Engineer: The target is an arylsulfatase from Pseudomonadota: MNTPRIFLIHATPLSISPINTAFDRHWPQAELVNLLEDSLPRDLKAAGQLTPAIIQRFLDLTRYAVSAGADAILFTCSAFGEAIDACKREVSIPLLKPNEAMIEAALAQGSRIGLLATFEPTLASMRAEFIAAAERQGQALDLQLQLAEDGMQILAQGDGPEHDRRVAQAADALGPAEVICLAQFSMARASEWVRQVSGLPVLTTPDSAVLKLRGLLDQAG

The starting nanobody, numbered sequentially like the target, is: QVQLVESGGGMVQPGGSLRLSCAASGFTFGDYQDSWVRRAPGKGPEWVSTINDSSTYISYADSVKGRFTISRDNAKNTLYLQMNSLKPEDTALYYCARFESLGDDDPEPHWGQGTQVTVSS

In silico complex, binder last:
Amino acid sequence: MNTPRIFLIHATPLSISPINTAFDRHWPQAELVNLLEDSLPRDLKAAGQLTPAIIQRFLDLTRYAVSAGADAILFTCSAFGEAIDACKREVSIPLLKPNEAMIEAALAQGSRIGLLATFEPTLASMRAEFIAAAERQGQALDLQLQLAEDGMQILAQGDGPEHDRRVAQAADALGPAEVICLAQFSMARASEWVRQVSGLPVLTTPDSAVLKLRGLLDQAG
Amino acid sequence: QVQLVESGGGMVQPGGSLRLSCAASGFTFGDYQDSWVRRAPGKGPEWVSTINDSSTYISYADSVKGRFTISRDNAKNTLYLQMNSLKPEDTALYYCARFESLGDDDPEPHWGQGTQVTVSS
């Protein structure tokens, strides 16, 4: 009986701990391989766009992971979506973008979705991902965006309880919704409070990715 | 990688004003937010104010609302903090920080070296 080997391909070290923590919580049996290529963001910016050469580097990393025995691959940086799409077309094992599992799970819950963030720029980028996913699935989408104002900074200065209060406040500001999504990995700490005040299912990016991968490999096995 | 350099600190009497500057150089990946963070003697970091790259999102800590104004000049790649009605409690080392992330991951701060503000009678 083989231990599943999961390759986690990062463009920044910031992603490593949050996704490893989600695996500890939901799938401790998986063997994790963290592969970091931290020149990718610099090279993307220097090029000014996603080039065929950068896409090829993603394909090379994917081929390396497969040759090293990966049973599944998770990319943890969404800025490279087109490159990841190219990688998906090349392999038969599960290969996920960072946000797709959460977005898919949210759309399966209903059309009225609340997206909460603590980092303002994330709202626009995730809205675009939700819209694209809903269009591909032919689903209706009523997406509400709320910023937990200053939540990221409050957490960075060590005030976890106040961070959680701000996230819960953002949840309270939502109109009718069927599911709540937490955009930042660090917001997961507020999940239980948000569930309690809203009475709704609460999804997170890293937890959703791990659960999706586990489900895919259990069904295939 | 971005480099941030603060200036404009100094000594001032209570009720006075100072304007801090943070000059950014180098490159920034993606969208970002800039913040002022201060550290008073013997205390941990206290977040002061945030502004995004287009100045469409601005926020302040309760302790400085109405007295401090954050702004930016993108042509000069410079962040500002106008501090009015200064109090002894505002005495601190003031840092600027640039927060950016790659999509859905938590943003990583890039810090300046800090500029000292001292408010005493």

Analyst: All structures and effects on binding here are computed, so they are plausible estimates rather than measurements.

Engineer: What happens with Asp104 to His and Pro107 to Asp in the binder's CDR3?

Analyst: The modelled interface deteriorates sharply. Asp104 originally rests against the target's Asn99 and Met126, and Pro107 against its Phe119 and Met152. The candidate has no reliable pose. A carboxylate may suit that nonpolar pair poorly, but either substitution could be responsible.

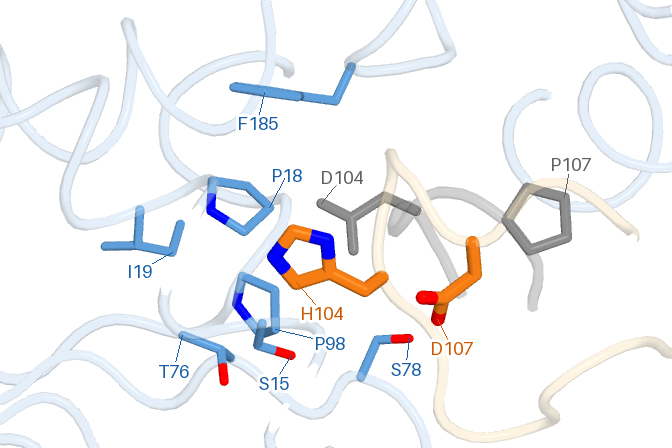
Asp104 to His and Pro107 to Asp near target Ser15, Ser78 and Phe185, with old side chains gray, new ones orange and target residues blue. Here and below, any dashes link polar atoms that lie close in one sampled model; some don't hold up in repeat predictions, and the text doesn't count them.

Engineer: How about Asp31 to Glu in CDR1, with Asp104 to Ser and Pro109 to Ile in CDR3?

Analyst: That is computed to be favorable, and it becomes the parent for further substitutions. Glu31 keeps the contact with target Pro121. Ser104 leaves target Asn99 and Met126 to graze the area around Ser78, and Ile109 brushes target Met152 and Ala156.

Although CDR1 loses some contacts, binder Gly103 gains a backbone hydrogen bond to target Ser78, and binder Asp105 bonds to Ser78 and Asn99. CDR3 may therefore sit better, though no single substitution can be credited.

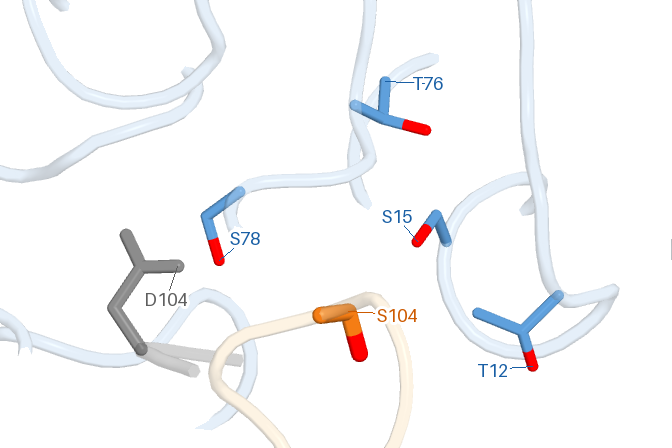
Asp104 to Ser near target Thr12, Ser15, Thr76 and Ser78, with the old binder laid onto the new pose.

Engineer: And Gln33 to Tyr in CDR1, with Leu102 to Gly in CDR3?

Analyst: The modelled interface improves greatly, making this the parent. Gln33 touches target Phe119 and hydrogen-bonds to Gln153, whereas Tyr33 lies against Phe119 and Glu120 and bonds to the latter. Gly102 only skims target Pro41, where leucine made firmer contact.

Binder Glu100 also gains a salt bridge to target Lys45, while binder Trp47 and Thr50 change partners. Tyrosine's ring and hydroxyl plausibly suit this mixed patch, and glycine may relax the loop, but their contributions cannot be separated.

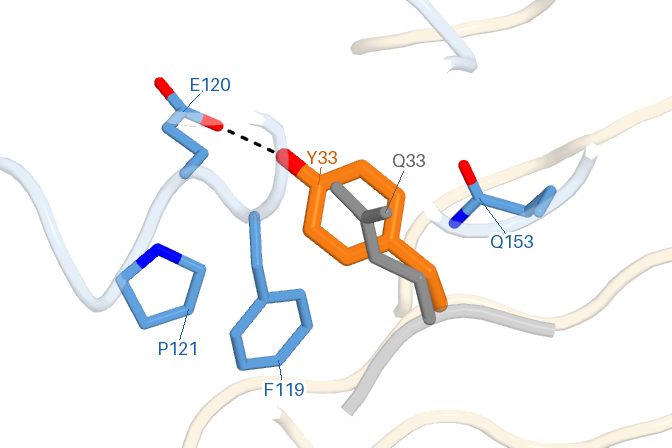
Gln33 to Tyr beside target Phe119, Glu120, Pro121 and Gln153.

Engineer: What about Ser59 to Asp in CDR2, plus Asp105 to Ser and Pro107 to Ser?

Analyst: This candidate is far inferior by the score and cannot be placed confidently. In the parent, Ser59 bonds to target Asp150, which another aspartate might repel. The serines may also give up Asp105's hydrogen-bond network and Pro107's nonpolar packing. The parent stays.

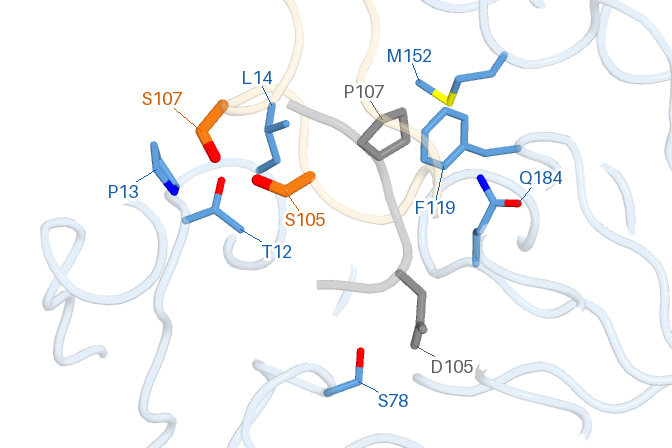
Asp105 to Ser and Pro107 to Ser, overlaid on the parent's pose near target Ser78, Phe119 and Met152.

Engineer: What do Tyr33 to Lys, Phe99 to Ile and Asp106 to Phe do?

Analyst: They are predicted to weaken binding greatly, leaving no dependable pose. The parent's Asp106 hydrogen-bonds to target Gln184 and Ser186, which a phenyl ring cannot do. Removing the aromatic rings of binder Tyr33 and Phe99 may add to the cost.

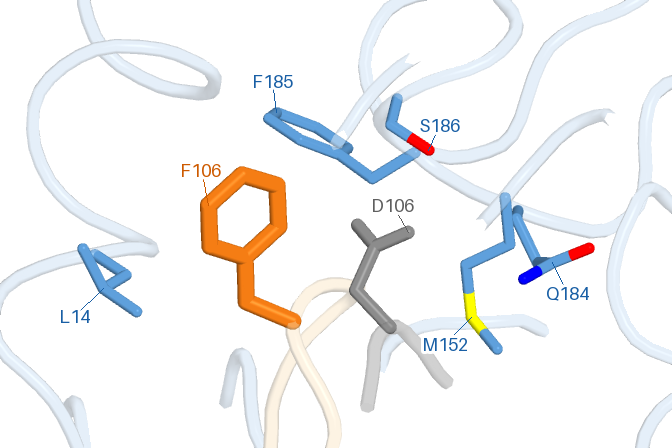
Asp106 to Phe beside target Gln184, Phe185 and Ser186.

Engineer: And Phe27 to Trp in CDR1, with Phe99 to Ser in CDR3?

Analyst: The modelled interaction gets much weaker. Trp27 reaches target Lys45, where Phe27 had no lasting contact. However, Phe99 covers target Met152, Gln153 and Ala156, and serine retains only Met152. Losing that coverage of the helix probably outweighs the gain.

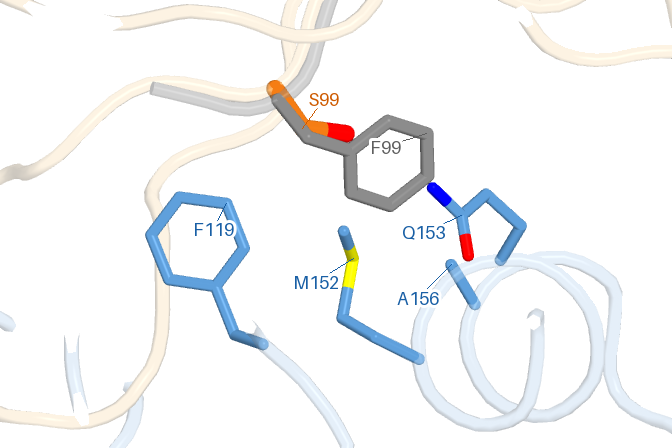
Phe99 to Ser beside target Met152, Gln153 and Ala156.

Engineer: How do Tyr33 to Gly and Asp105 to Glu fare?

Analyst: They are computed to be strongly unfavorable. Gly33 loses target Glu120 and hardly reaches Phe119. Glu105 still bonds to target Ser78, Asn99 and Thr122, though its backbone bond to Ser78 disappears. The missing tyrosine seems the likelier cause, but the longer acid may contribute.

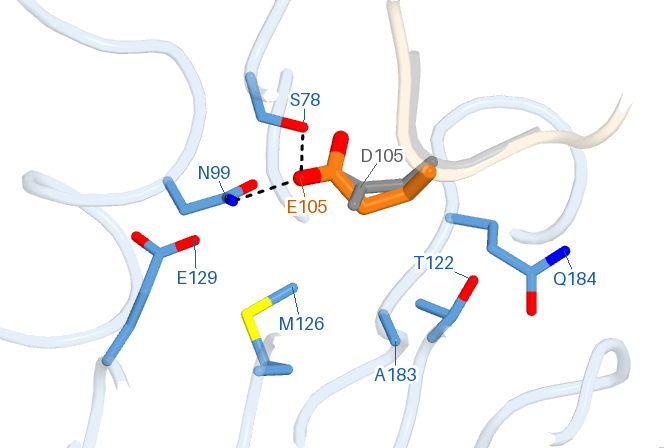
Asp105 to Glu among target Ser78, Asn99, Thr122 and Glu129.

Engineer: What comes of Phe99 to Ile with Gly102 to Asp?

Analyst: The modelled interface deteriorates badly, and no trustworthy pose emerges. Isoleucine lacks phenylalanine's broad face, and aspartate may restrict the loop where Gly102 passes target Pro41, Lys45 and Ala79. Both explanations are tentative.

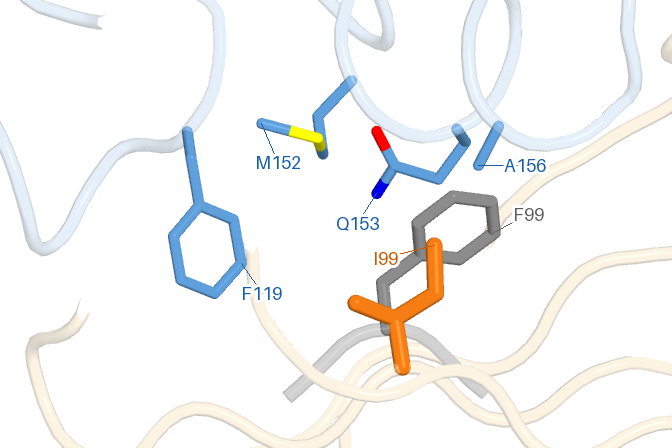
Phe99 to Ile near target Phe119, Met152, Gln153 and Ala156.

Engineer: And Asp105 to Gln with Asp106 to Leu?

Analyst: Binding is predicted to weaken markedly, with no settled pose. The parent's aspartates bond to a polar region including target Ser78, Asn99, Gln184 and Ser186. Leucine's side chain cannot hydrogen-bond and glutamine is longer and neutral, suggesting that at least one aspartate matters.

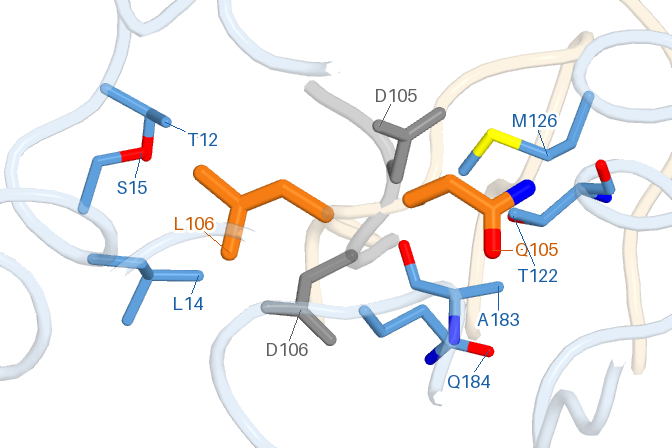
Asp105 to Gln and Asp106 to Leu, overlaid on the parent's pose near target Leu14, Thr122 and Gln184.

Engineer: What about Tyr33 to Gln, Asp105 to Tyr and Asp106 to Leu?

Analyst: By the score, that is far inferior, and its placement is uncertain. Bulkier residues probably disrupt the same polar network, while position 33 gives up its ring against target Phe119.

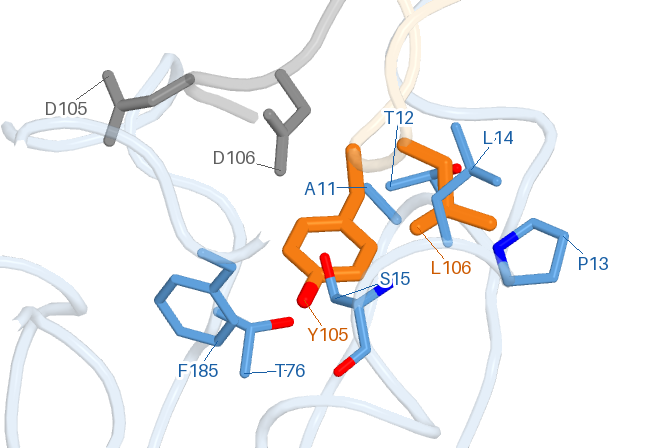
Asp105 to Tyr and Asp106 to Leu, overlaid on the parent's pose near target Thr12, Ser15 and Phe185.

Engineer: Within CDR3, what of Ser101 to Met, Gly103 to His and Pro107 to Val?

Analyst: The combination is computed to be highly unfavorable and lacks a credible pose. In the parent, Ser101's backbone bonds to target Lys45, and Gly103's to the backbone of target Ser78 and Ala79. Larger side chains may obstruct such a close approach.

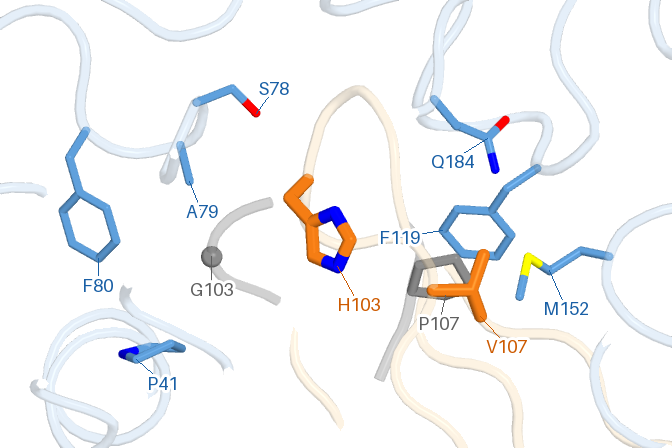
Gly103 to His and Pro107 to Val, overlaid on the parent's pose near target Ser78, Ala79 and Phe119.

Engineer: And Phe99 to Tyr, Ser104 to Asn and Ile109 to Phe?

Analyst: The modelled interaction becomes much weaker. Light contacts do grow firmer: Asn104 bonds to target Ser15, and Phe109 lies against target Met152 and Ala156. But Tyr99 loses those last two residues, so the rings may compete for one surface.

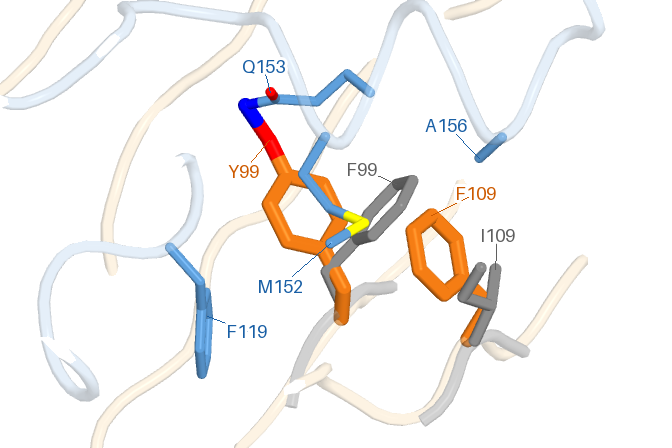
Phe99 to Tyr and Ile109 to Phe beside target Met152, Gln153 and Ala156.

Engineer: How about Tyr33 to Phe, with Thr50 to Val in CDR2?

Analyst: That pair is predicted to weaken binding greatly. Phe33 touches more of the target, adding Pro121 and Met152, but loses the hydrogen bond to Glu120. Val50 meets target Gln153 just as threonine does. This points to the tyrosine hydroxyl without isolating it.

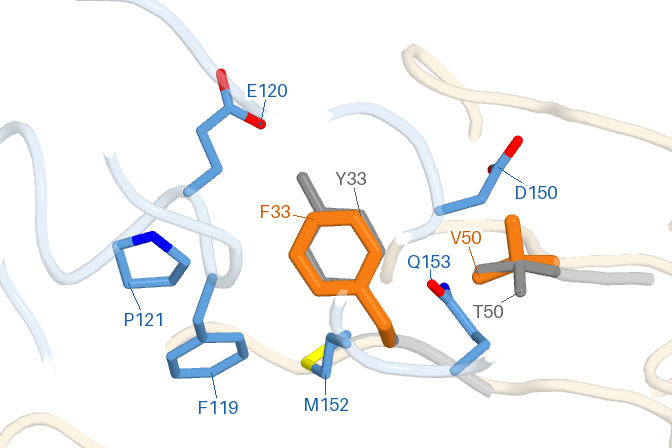
Tyr33 to Phe and Thr50 to Val near target Phe119, Glu120 and Gln153.

Engineer: What follows from Tyr33 to His, Ser104 to Lys and Pro107 to Gly?

Analyst: The candidate is far inferior by the score, with no reliable pose to inspect. Histidine may not reach target Glu120, lysine may crowd the space near target Ser78, and glycine removes proline's rigidity and packing surface.

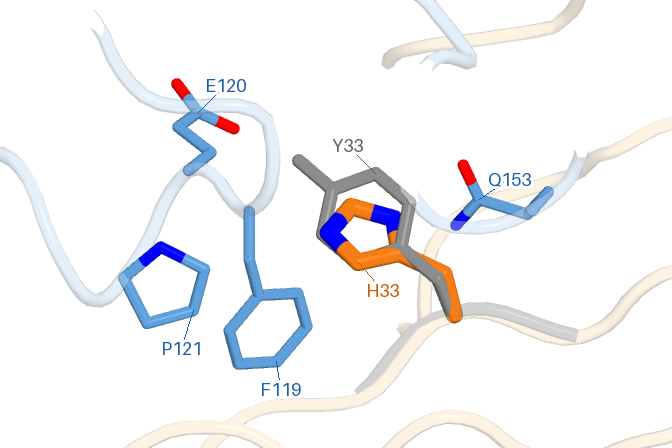
Tyr33 to His, overlaid on the parent's pose beside target Phe119 and Glu120.

Engineer: And Phe99 to Tyr, Gly103 to Trp and Pro107 to Ile?

Analyst: The modelled interface deteriorates severely. Trp103 contacts target Thr12, Pro41, Cys77 and Ala79 but forfeits glycine's backbone bonds. Tyr99 keeps only target Met152, while Ile107 preserves proline's partners. The added bulk apparently cannot compensate for the losses.

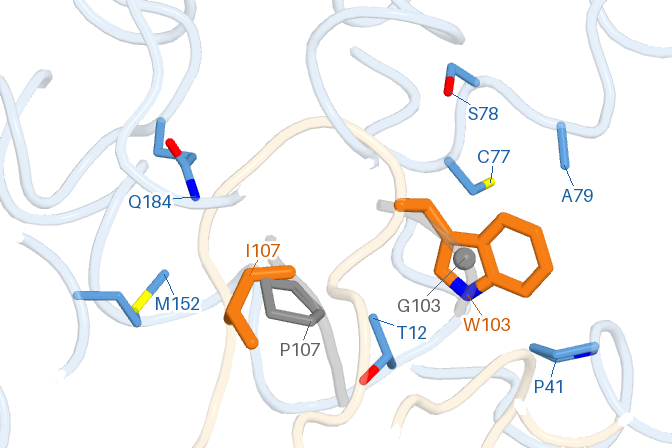
Gly103 to Trp and Pro107 to Ile near target Pro41, Ser78, Ala79 and Met152.

Engineer: What about Glu31 to Val, Gly102 to Phe and Pro107 to Phe?

Analyst: These are computed to be very unfavorable, and the pose is unresolved. Glu31 only grazes target Pro121 in the parent, so crowding from the new CDR3 rings seems the more plausible cause.

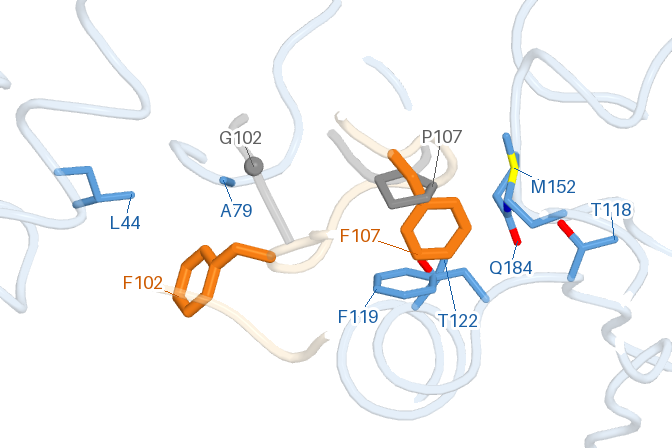
Pro107 to Phe and Gly102 to Phe, overlaid on the parent's pose near target Ala79, Phe119 and Met152.

Engineer: And Ser101 to Val with Glu108 to Trp?

Analyst: The modelled interaction gets far weaker. Val101 meets target Phe119 and Trp108 meets target Leu14, but Ser101's backbone bond and Glu108's salt bridge, both to target Lys45, disappear. The binder shifts, and its Tyr33 loses target Glu120. The Lys45 contacts may help hold the orientation.

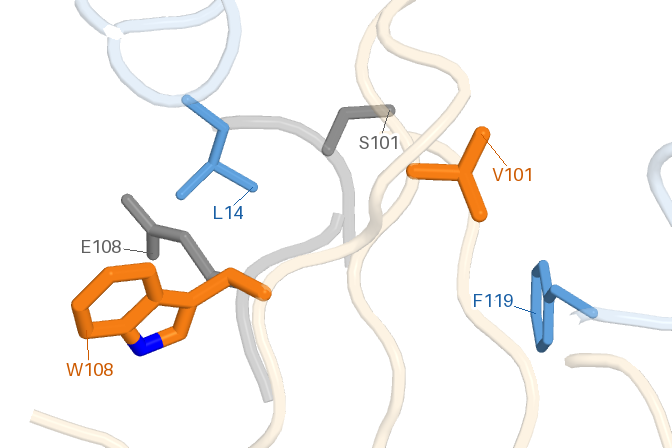
Ser101 to Val and Glu108 to Trp near target Leu14 and Phe119, with the old binder laid onto the new pose.

Engineer: Which design is best overall?

Analyst: The one carrying Asp31 to Glu, Gln33 to Tyr, Leu102 to Gly, Asp104 to Ser and Pro109 to Ile. It is far superior to the start by the score, with a confidently predicted interface.

Its sequence is: QVQLVESGGGMVQPGGSLRLSCAASGFTFGEYYDSWVRRAPGKGPEWVSTINDSSTYISYADSVKGRFTISRDNAKNTLYLQMNSLKPEDTALYYCARFESGGSDDPEIHWGQGTQVTVSS

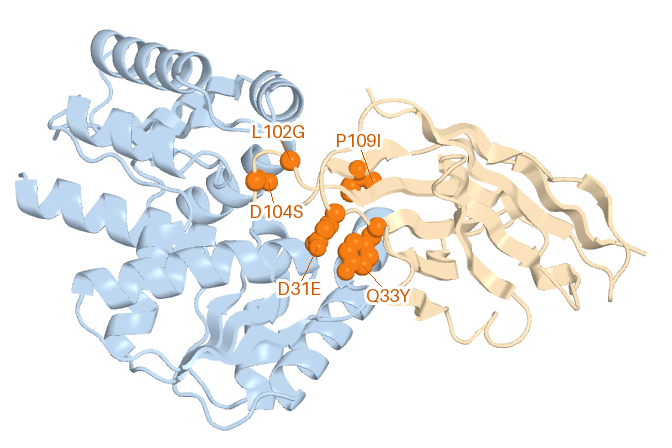
The final complex, with the target pale blue, the binder pale orange and side chains that differ from the start as orange spheres.

Engineer: What does this target want from a binder?

Analyst: The predictions favor Tyr33 against target Phe119 and Glu120, Phe99 across the target's Met152 helix, and compact Pro107 on Phe119 and Met152. They favor small binder residues at 102 to 104, with Gly103 bonding backbone to backbone, and aspartates at 105 and 106 for the polar region around target Ser78, Asn99 and Ser186.

Binder Glu100, Ser101 and Glu108 hold target Lys45, while binder Tyr57 and Ser59 bond to target Asp150. Framework residues, including Trp47 and Trp111, cover the adjoining helix.

Since the substitutions come in groups, each preference is an inference. Still, the predictions argue against removing Tyr33's hydroxyl, enlarging the loop's glycines, or trading hydrogen bonds and salt bridges for hydrophobic bulk.